# A nanobody interface on a DUF1318 domain-containing protein

An arginine projecting from a helix marks the centre of this site on the target, a DUF1318 domain-containing protein from Gammaproteobacteria. Its side chain offers a positive charge, hydrogen bond donors and an aliphatic stem, and beside it lies a largely hydrophobic patch. The binder is a 126-residue nanobody (VHH). All structures and outcomes here reflect a computed view of the interface, not laboratory measurements.

Target sequence: MKHNTGIKFFTRAFAITFLLLASLATAQTLDQAKADGLIGEKRDGYIGLVQPDASQALTELVNEVNRQRRERYQQIARDNDISVNAVAQLAYARAVEATRSGHFVQDADGRWVRKP

Starting binder sequence: QVQLVESGGALVQPGGSLRLSCAASGFTFSNYIMRWYRQAPGKEREWVAAIDLVFGFTTYEDSVKGRFTISRDDARNTVYLQMNSLKPEDTAVYYCAAANAFTTSLRYSDDGIDHWGQGTQVTVSS

Backbone model:
């Protein structure tokens, strides 16, 4: 009986630690992916993959970030009676202004360039 | 009437911290870019930091990056500038400014500023 209790406690502690590390690793992965040049600000107002052969994990992260962005842009569009595309273009301009030197942004021709 | 009221300026020692506040009234706060500027004696006013209240993006002038953090409290219509690791070179009058987010960029020029605050003095000296 006490042997089973010790196993349950150890398993629960490991699961809690894993969840915390996963959350921090996800946030650091997005920032690291920007720093590594794997993702950047795409001209349509969303995060884009700079190279097409990205890992499944990175692709899924980008898709979730973009889902959240789309929901936010739709809310802004409704609240201000403008199109979602107009909101996304404004968001792109702001995201480019906020992008760190050396990170990628997509230019008007669709080419990935590093911010100066 | 539109008002921006800065507060929190003080005398602090080098390495110290201050938090500046800019309380806004008389306009739709969440439709603006809020900026902090500063002017040291004998120098031109310079941009310090900005927050886009529509999208949440922030930017910082290079010399304050990593030391200063701009933030918002929408319930109080207030933006903050948390200033850490203060240096004598940070001594200035700090101004809050508002520009309409749908007609102005995040960029650091005086173009498109709709409203200015009165300024608050920050002095970093031993």
């Amino acid at each position: 009986m006490k042997h089973n209790t010790g196993i349950k406690f150890f398993t629960r502690a490991f699961a809690i630690t894993f969840l915390l590390l996963a959350s921090l690793a996800t946030a650091q992965t997005l920032d690291q992916a920007k720093a590594d040049g794997l993702i950047g600000e795409k001209r349509d107002g969303y995060i884009g993959l700079v190279q097409p052969d990205a890992s499944q994990a990175l692709t899924e992260l980008v898709n979730e970030v973009n889902r959240q962005r789309r929901e936010r842009y739709q809310q802004i569009a409704r609240d201000n009676d403008i199109s979602v595309n107009a909101v996304a273009q404004l968001a792109y301009a702001r995201a480019v202004e906020a992008t760190r030197s050396g990170h990628f942004v997509q230019d008007a021709d669709g080419r990935w360039v590093r911010k100066p | 009437q539109v008002q921006l009221v800065e507060s929190g300026g003080a005398l602090v020692q080098p390495g110290g911290s201050l938090r500046l506040s800019c309380a806004a009234s008389g306009f739709t706060f969440s439709n603006y870019i809020m900026r902090w500027y500063r002017q040291a004696p004998g120098k031109e006013r310079e941009w310090v930091a900005a927050i886009d209240l529509v999208f949440g993006f922030t930017t910082y002038e290079d010399s304050v990056k990593g030391r200063f953090t701009i933030s918002r409290d929408d319930a109080r219509n207030t933006v903050y500038l948390q200033m850490n690791s203060l240096k004598p070179e940070d001594t200035a009058v700090y101004y809050c400014a508002a520009a309409n987010a749908f007609t102005t960029s995040l960029r650091y020029s005086d173009d498109g500023i709709d409203h200015w605050g009165q300024g608050t003095q920050v002095t970093v000296s031993s």

Numbering is sequential along each chain and follows no antibody scheme. Each mutant is made from the running best, initially the starting design, and compared with it.

## The loops around target Arg94

The first mutant, A101Y/T104G, alters two binder CDR3 residues that make backbone hydrogen bonds with target Arg94. It yields a binder predicted to grip the target far less firmly than the running best. No reliable binding mode emerges. Tyrosine may crowd the arginine, or glycine may loosen the loop, but their effects cannot be separated.

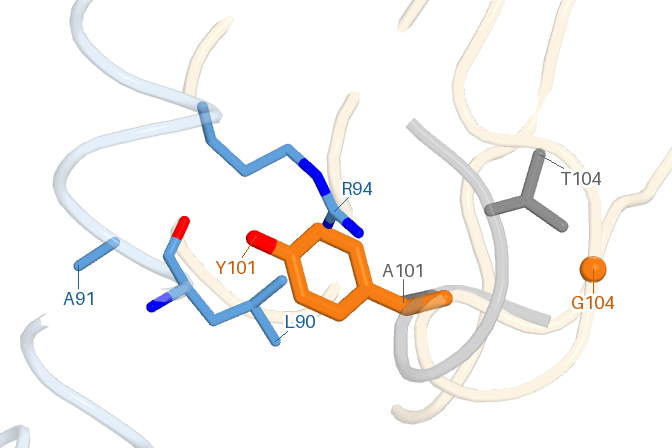
A101Y/T104G overlaid on the earlier pose by target Leu90, Ala91 and Arg94, with old side chains gray, new ones orange and target residues blue. Each close-up shows one of several predicted models, with close polar atoms joined by dashes; the discussion ignores those that don't recur across predictions.

In CDR2, D52W/F57N replaces the aspartate that forms a salt bridge with target Arg94 and the phenylalanine lying against target Arg94, Ala95 and Ala98. As a result, predicted affinity decreases sharply. The binder cannot be placed with confidence, plausibly because a charge pair and an aromatic surface disappear together.

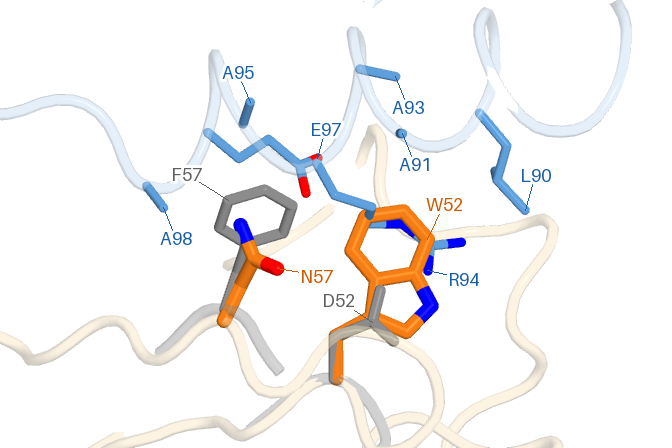
D52W/F57N overlaid on the earlier pose, near target Arg94, Ala95 and Ala98.

F29I/T104S changes binder Phe29, a CDR1 residue without consistent target contact, and Thr104, a backbone partner of target Arg94. Bearing these substitutions, the binder is predicted to bind more strongly, and it becomes the running best. Ser104 keeps the hydrogen bond, while binder Ile33 loses contact with Arg94. These contacts do not explain the gain, and neither edit can be credited alone.

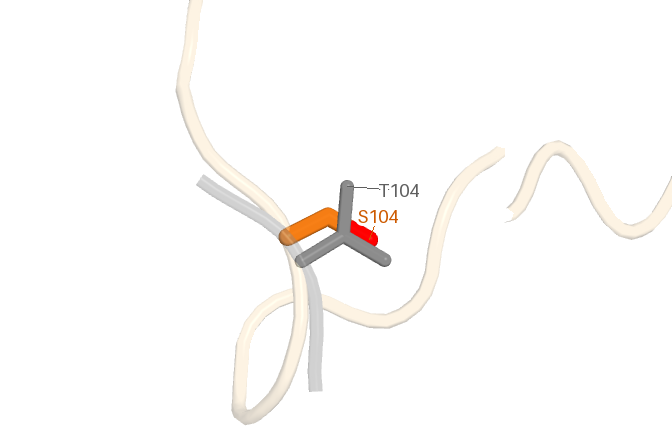
T104S, with the old binder overlaid on the new pose and no target residue near enough to draw.

## CDR1 and the CDR2 turn

S30N alters another binder CDR1 residue that makes no lasting contact with the target. Introducing it is expected to leave binding about the same, and the edit is not carried forward. Asn30 also stays clear of the target, which probably makes this polar exchange harmless.

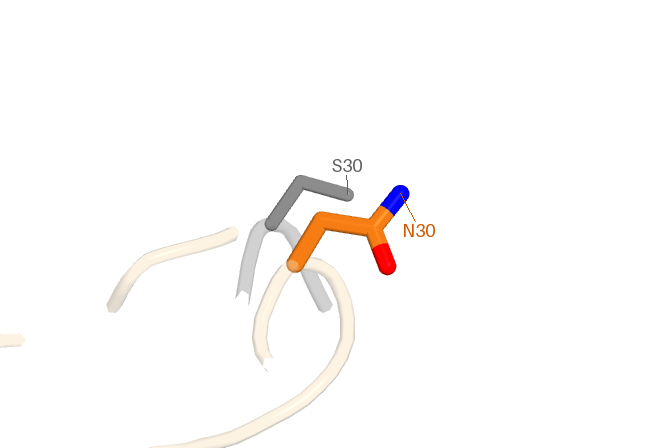
S30N, with no target residue within drawing distance.

F55W/G56V edits the CDR2 turn, where binder Phe55 nestles among target Tyr73, Ile76, Val87, Leu90, Ala91 and Arg94, and Gly56 has no regular partner. Introduced into the binder, the pair gives a computed affinity that is severely compromised. No convincing complex forms. The indole may be too large for the pocket, or valine may strain a turn suited to glycine.

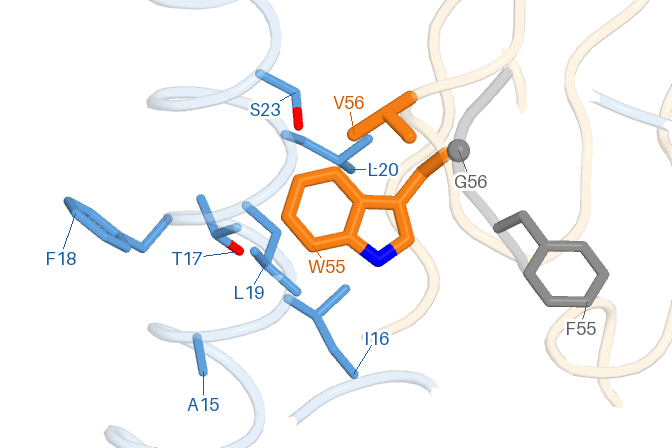
F55W/G56V overlaid on the earlier pose, with target Ala15 through Leu20 and Ser23.

V54L lengthens a binder residue that touches target Ile76 and makes a backbone hydrogen bond with target Arg72. It yields a binder predicted to grip the target far more firmly, and the running best now carries F29I/V54L/T104S. Leu54 keeps both interactions, and binder Ile33 regains contact with target Arg94. Since its partners are unchanged, leucine may simply fit the surface of Ile76 more closely than the shorter, β-branched valine.

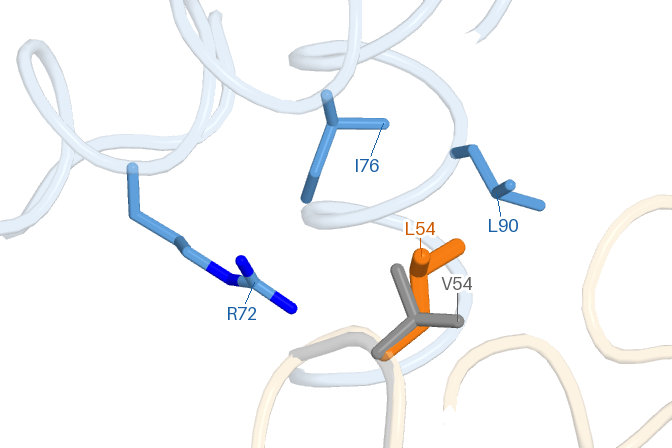
V54L beside target Arg72, Ile76 and Leu90.

## CDR2 against the target helices

L54Q/F57W makes the binder's contact with target Ile76 polar and enlarges the ring resting on target Arg94, Ala95 and Ala98. As a result, modelled affinity decreases steeply. The docking becomes uncertain. Glutamine may suit the hydrophobic isoleucine poorly, and tryptophan may not fit along the helix; either could be responsible.

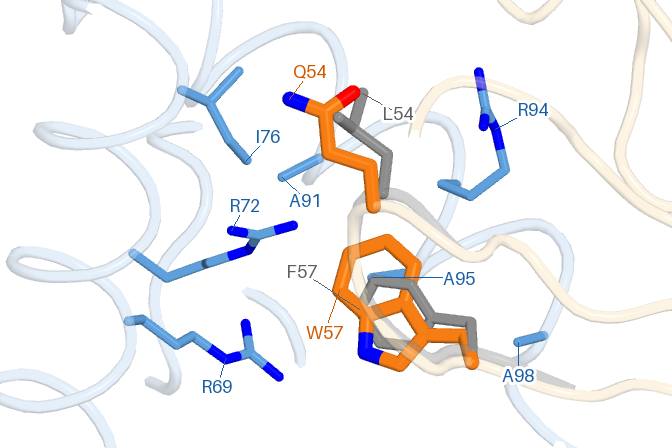
L54Q/F57W overlaid on the earlier pose, near target Arg72, Ile76, Arg94 and Ala98.

D52Q changes only the binder's salt bridge partner for target Arg94. Bearing this substitution, the binder is predicted to bind far less strongly. It adopts no dependable orientation. Glutamine can still form hydrogen bonds but is neutral and longer, suggesting that aspartate's charge, its short reach or both are important.

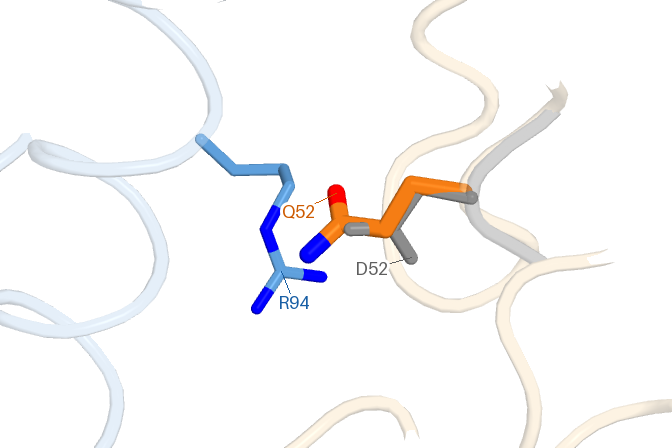
D52Q overlaid on the earlier pose beside target Arg94.

F57T/A101E removes the binder ring that covers target Arg94, Ala95 and Ala98, and puts an acid at Ala101, a backbone partner of Arg94. Introducing the pair is expected to lower binding greatly. No trustworthy arrangement results. An extra negative charge near the arginine apparently cannot make up for the lost ring, and may itself be hard to accommodate.

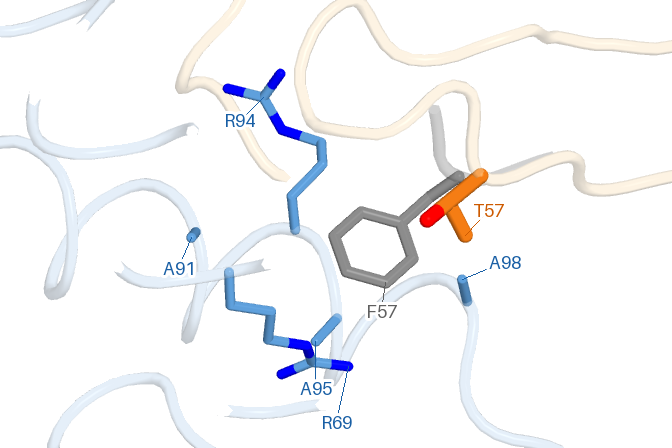
F57T overlaid on the earlier pose, near target Ala91, Arg94, Ala95 and Ala98.

L53F/F55M alters binder Leu53, which only grazes target Arg72, and Phe55, which fills the pocket between target Tyr73 and Leu90. Introduced together, these edits give a predicted affinity that is badly compromised.

The loop's contacts rearrange. Phe53 meets target Ile76 and makes a backbone hydrogen bond with Arg72, Met55 moves to target Arg69, Arg72 and Tyr73, and Leu54 reaches target Leu90, Ala91 and Arg94. Binder Asp52 loses its salt bridge, and binder Leu106 leaves target Ala98. The new packing probably fails to repay those losses.

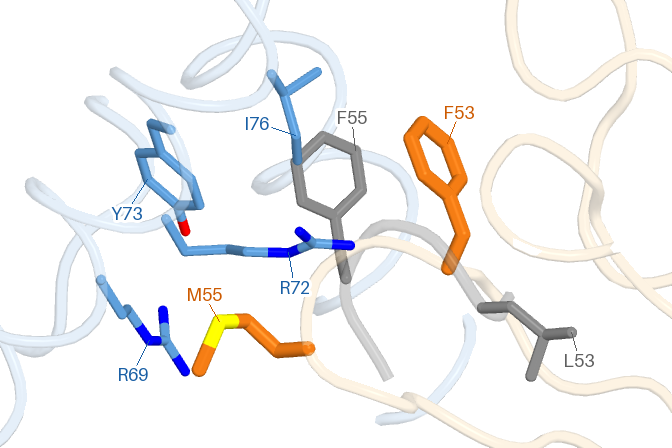
L53F/F55M, with the old binder overlaid on the new pose by target Arg69, Arg72, Tyr73 and Ile76.

F55I replaces the same pocket-filling ring with a branched aliphatic group. It yields a binder expected to grip the target far less firmly than the running best. The complex is poorly defined, suggesting that hydrophobicity without a matching shape is insufficient here.

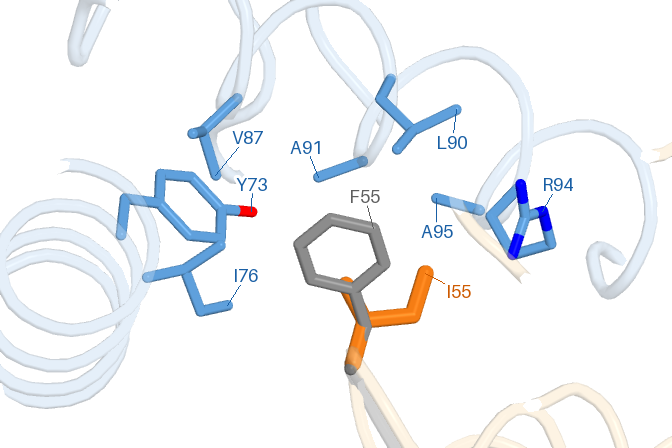
F55I overlaid on the earlier pose among target Tyr73, Ile76, Val87, Leu90 and Arg94.

F55M, now on its own, puts a flexible chain in place of the ring that spans target Tyr73 to Arg94. As a result, computed affinity decreases greatly. Met55 still touches target Ile76, Val87, Leu90 and Ala91, but no longer Tyr73 or Arg94. A flat ring probably engages those aromatic and guanidinium-bearing side chains better than methionine can.

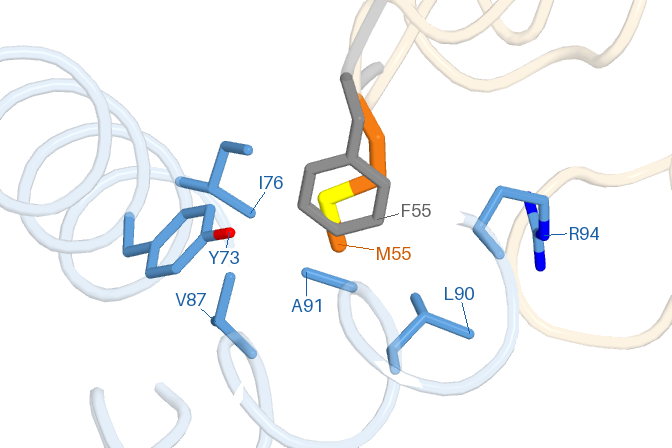
F55M among target Tyr73, Ile76, Val87, Leu90, Ala91 and Arg94.

## The flanks near target Asn80 and Glu97

N31D/D52W changes binder Asn31, which brushes target Asn80, and Asp52, which pairs with target Arg94. Bearing both substitutions, the binder is predicted to bind much less strongly. Its placement is unresolved. Losing Asp52 could be sufficient, as D52Q suggests, so the effect of Asp31 remains unknown.

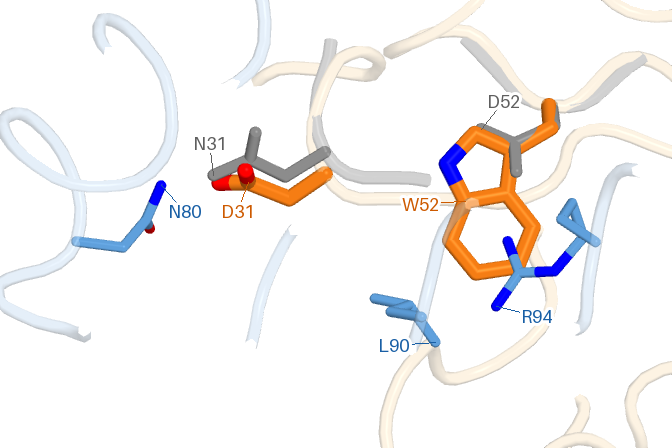
N31D/D52W overlaid on the earlier pose by target Asn80, Leu90 and Arg94.

L106Y edits a CDR3 leucine that, in the running best, lies against target Arg94, Glu97 and Ala98 and makes a backbone hydrogen bond with Glu97. Introducing it is predicted to lower binding sharply. No new contacts can be assigned reliably. The longer, rigid tyrosine may not fit so close to the helix.

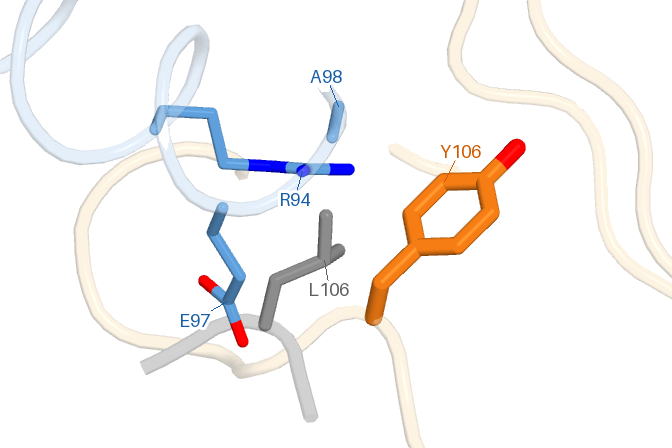
L106Y beside target Arg94, Glu97 and Ala98.

N31P puts proline at the CDR1 position that lightly contacts target Asn80. Introduced into the binder, it gives a modelled affinity that is heavily compromised. The binder shifts, and Pro31 meets target Ala98 on the other flank. Proline restricts the backbone and lacks an amide hydrogen, so it may reshape the loop even from a peripheral position.

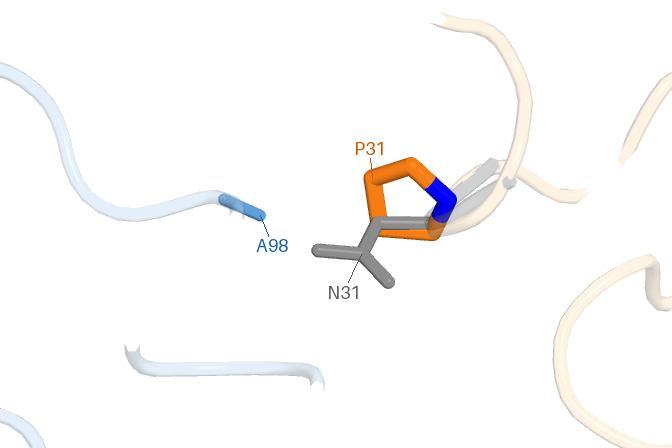
N31P, with the old binder overlaid on the new pose beside target Ala98.

S104W places a large aromatic group on a CDR3 residue that has a backbone hydrogen bond with target Arg94. It yields a binder predicted to hold the target far less firmly. No clear binding geometry is found. Tryptophan may distort the loop that presents this backbone to the arginine.

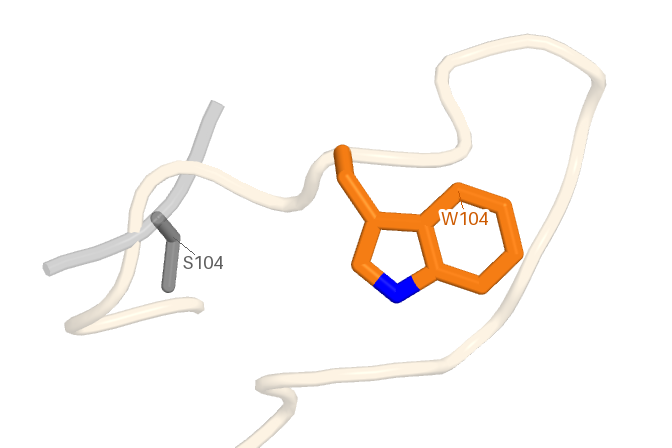
S104W overlaid on the earlier pose, with no target residue close enough to show.

L54W enlarges the binder leucine that rests on target Ile76 and shares a backbone hydrogen bond with Arg72. As a result, predicted affinity falls steeply. Trp54 keeps both interactions and adds contact with target Asn80, so the contacts alone do not explain the loss. With leucine outperforming both valine and tryptophan, the position seems to prefer an intermediate size.

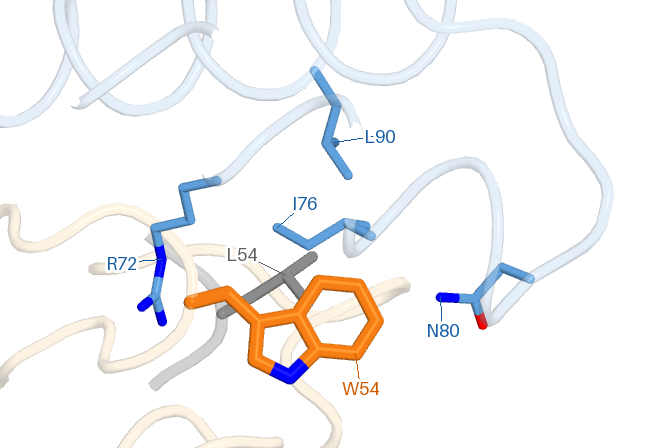
L54W beside target Arg72, Ile76, Asn80 and Leu90.

F102G removes the CDR3 ring that covers target Ile76, Asn80, Ile82 and Leu90. Bearing this substitution, the binder is expected to bind far less strongly. It finds no well-supported position, probably because glycine both uncovers a hydrophobic patch and makes the loop more flexible.

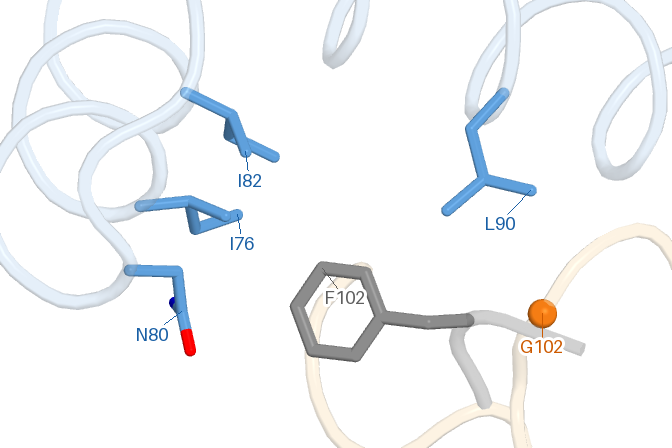
F102G overlaid on the earlier pose by target Ile76, Asn80, Ile82 and Leu90.

## The interface as a whole

The best design overall carries F29I/V54L/T104S. It is predicted to bind far better than the starting design, with moderate confidence in the modelled interface.

Final binder sequence: QVQLVESGGALVQPGGSLRLSCAASGFTISNYIMRWYRQAPGKEREWVAAIDLLFGFTTYEDSVKGRFTISRDDARNTVYLQMNSLKPEDTAVYYCAAANAFTSSLRYSDDGIDHWGQGTQVTVSS

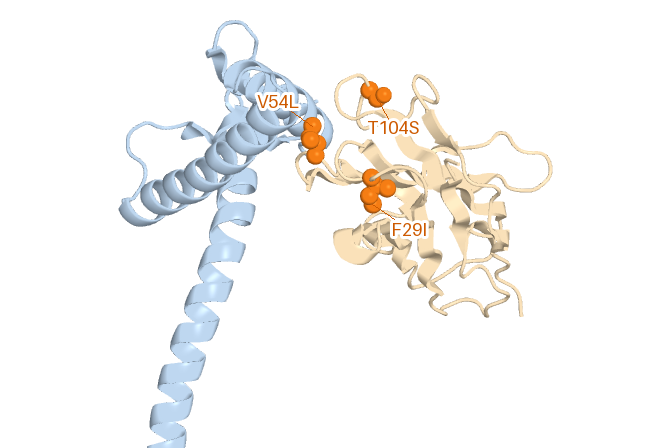
The final complex, with the target pale blue, the binder pale orange and side chains that differ from the start as orange spheres.

The predictions favor a binder that surrounds target Arg94 and covers the neighbouring hydrophobic patch. Around the arginine, they favor a short acid at binder position 52, leucine at 106, and small residues such as Ala101 and Ser104 where the hydrogen bonds involve backbone. Binder Phe57 covers the adjoining helix surface, although the evidence for positions 57 and 101 comes only from paired edits.

On the hydrophobic patch, they favor phenylalanine at binder positions 55 and 102, with a medium-sized aliphatic residue, leucine, at 54 against target Ile76. They disfavor replacing Asp52 with a neutral residue, trading Phe55 for a nonaromatic side chain, stripping the ring from Phe102, placing proline at 31, and putting bulky aromatics at 54, 104 or 106.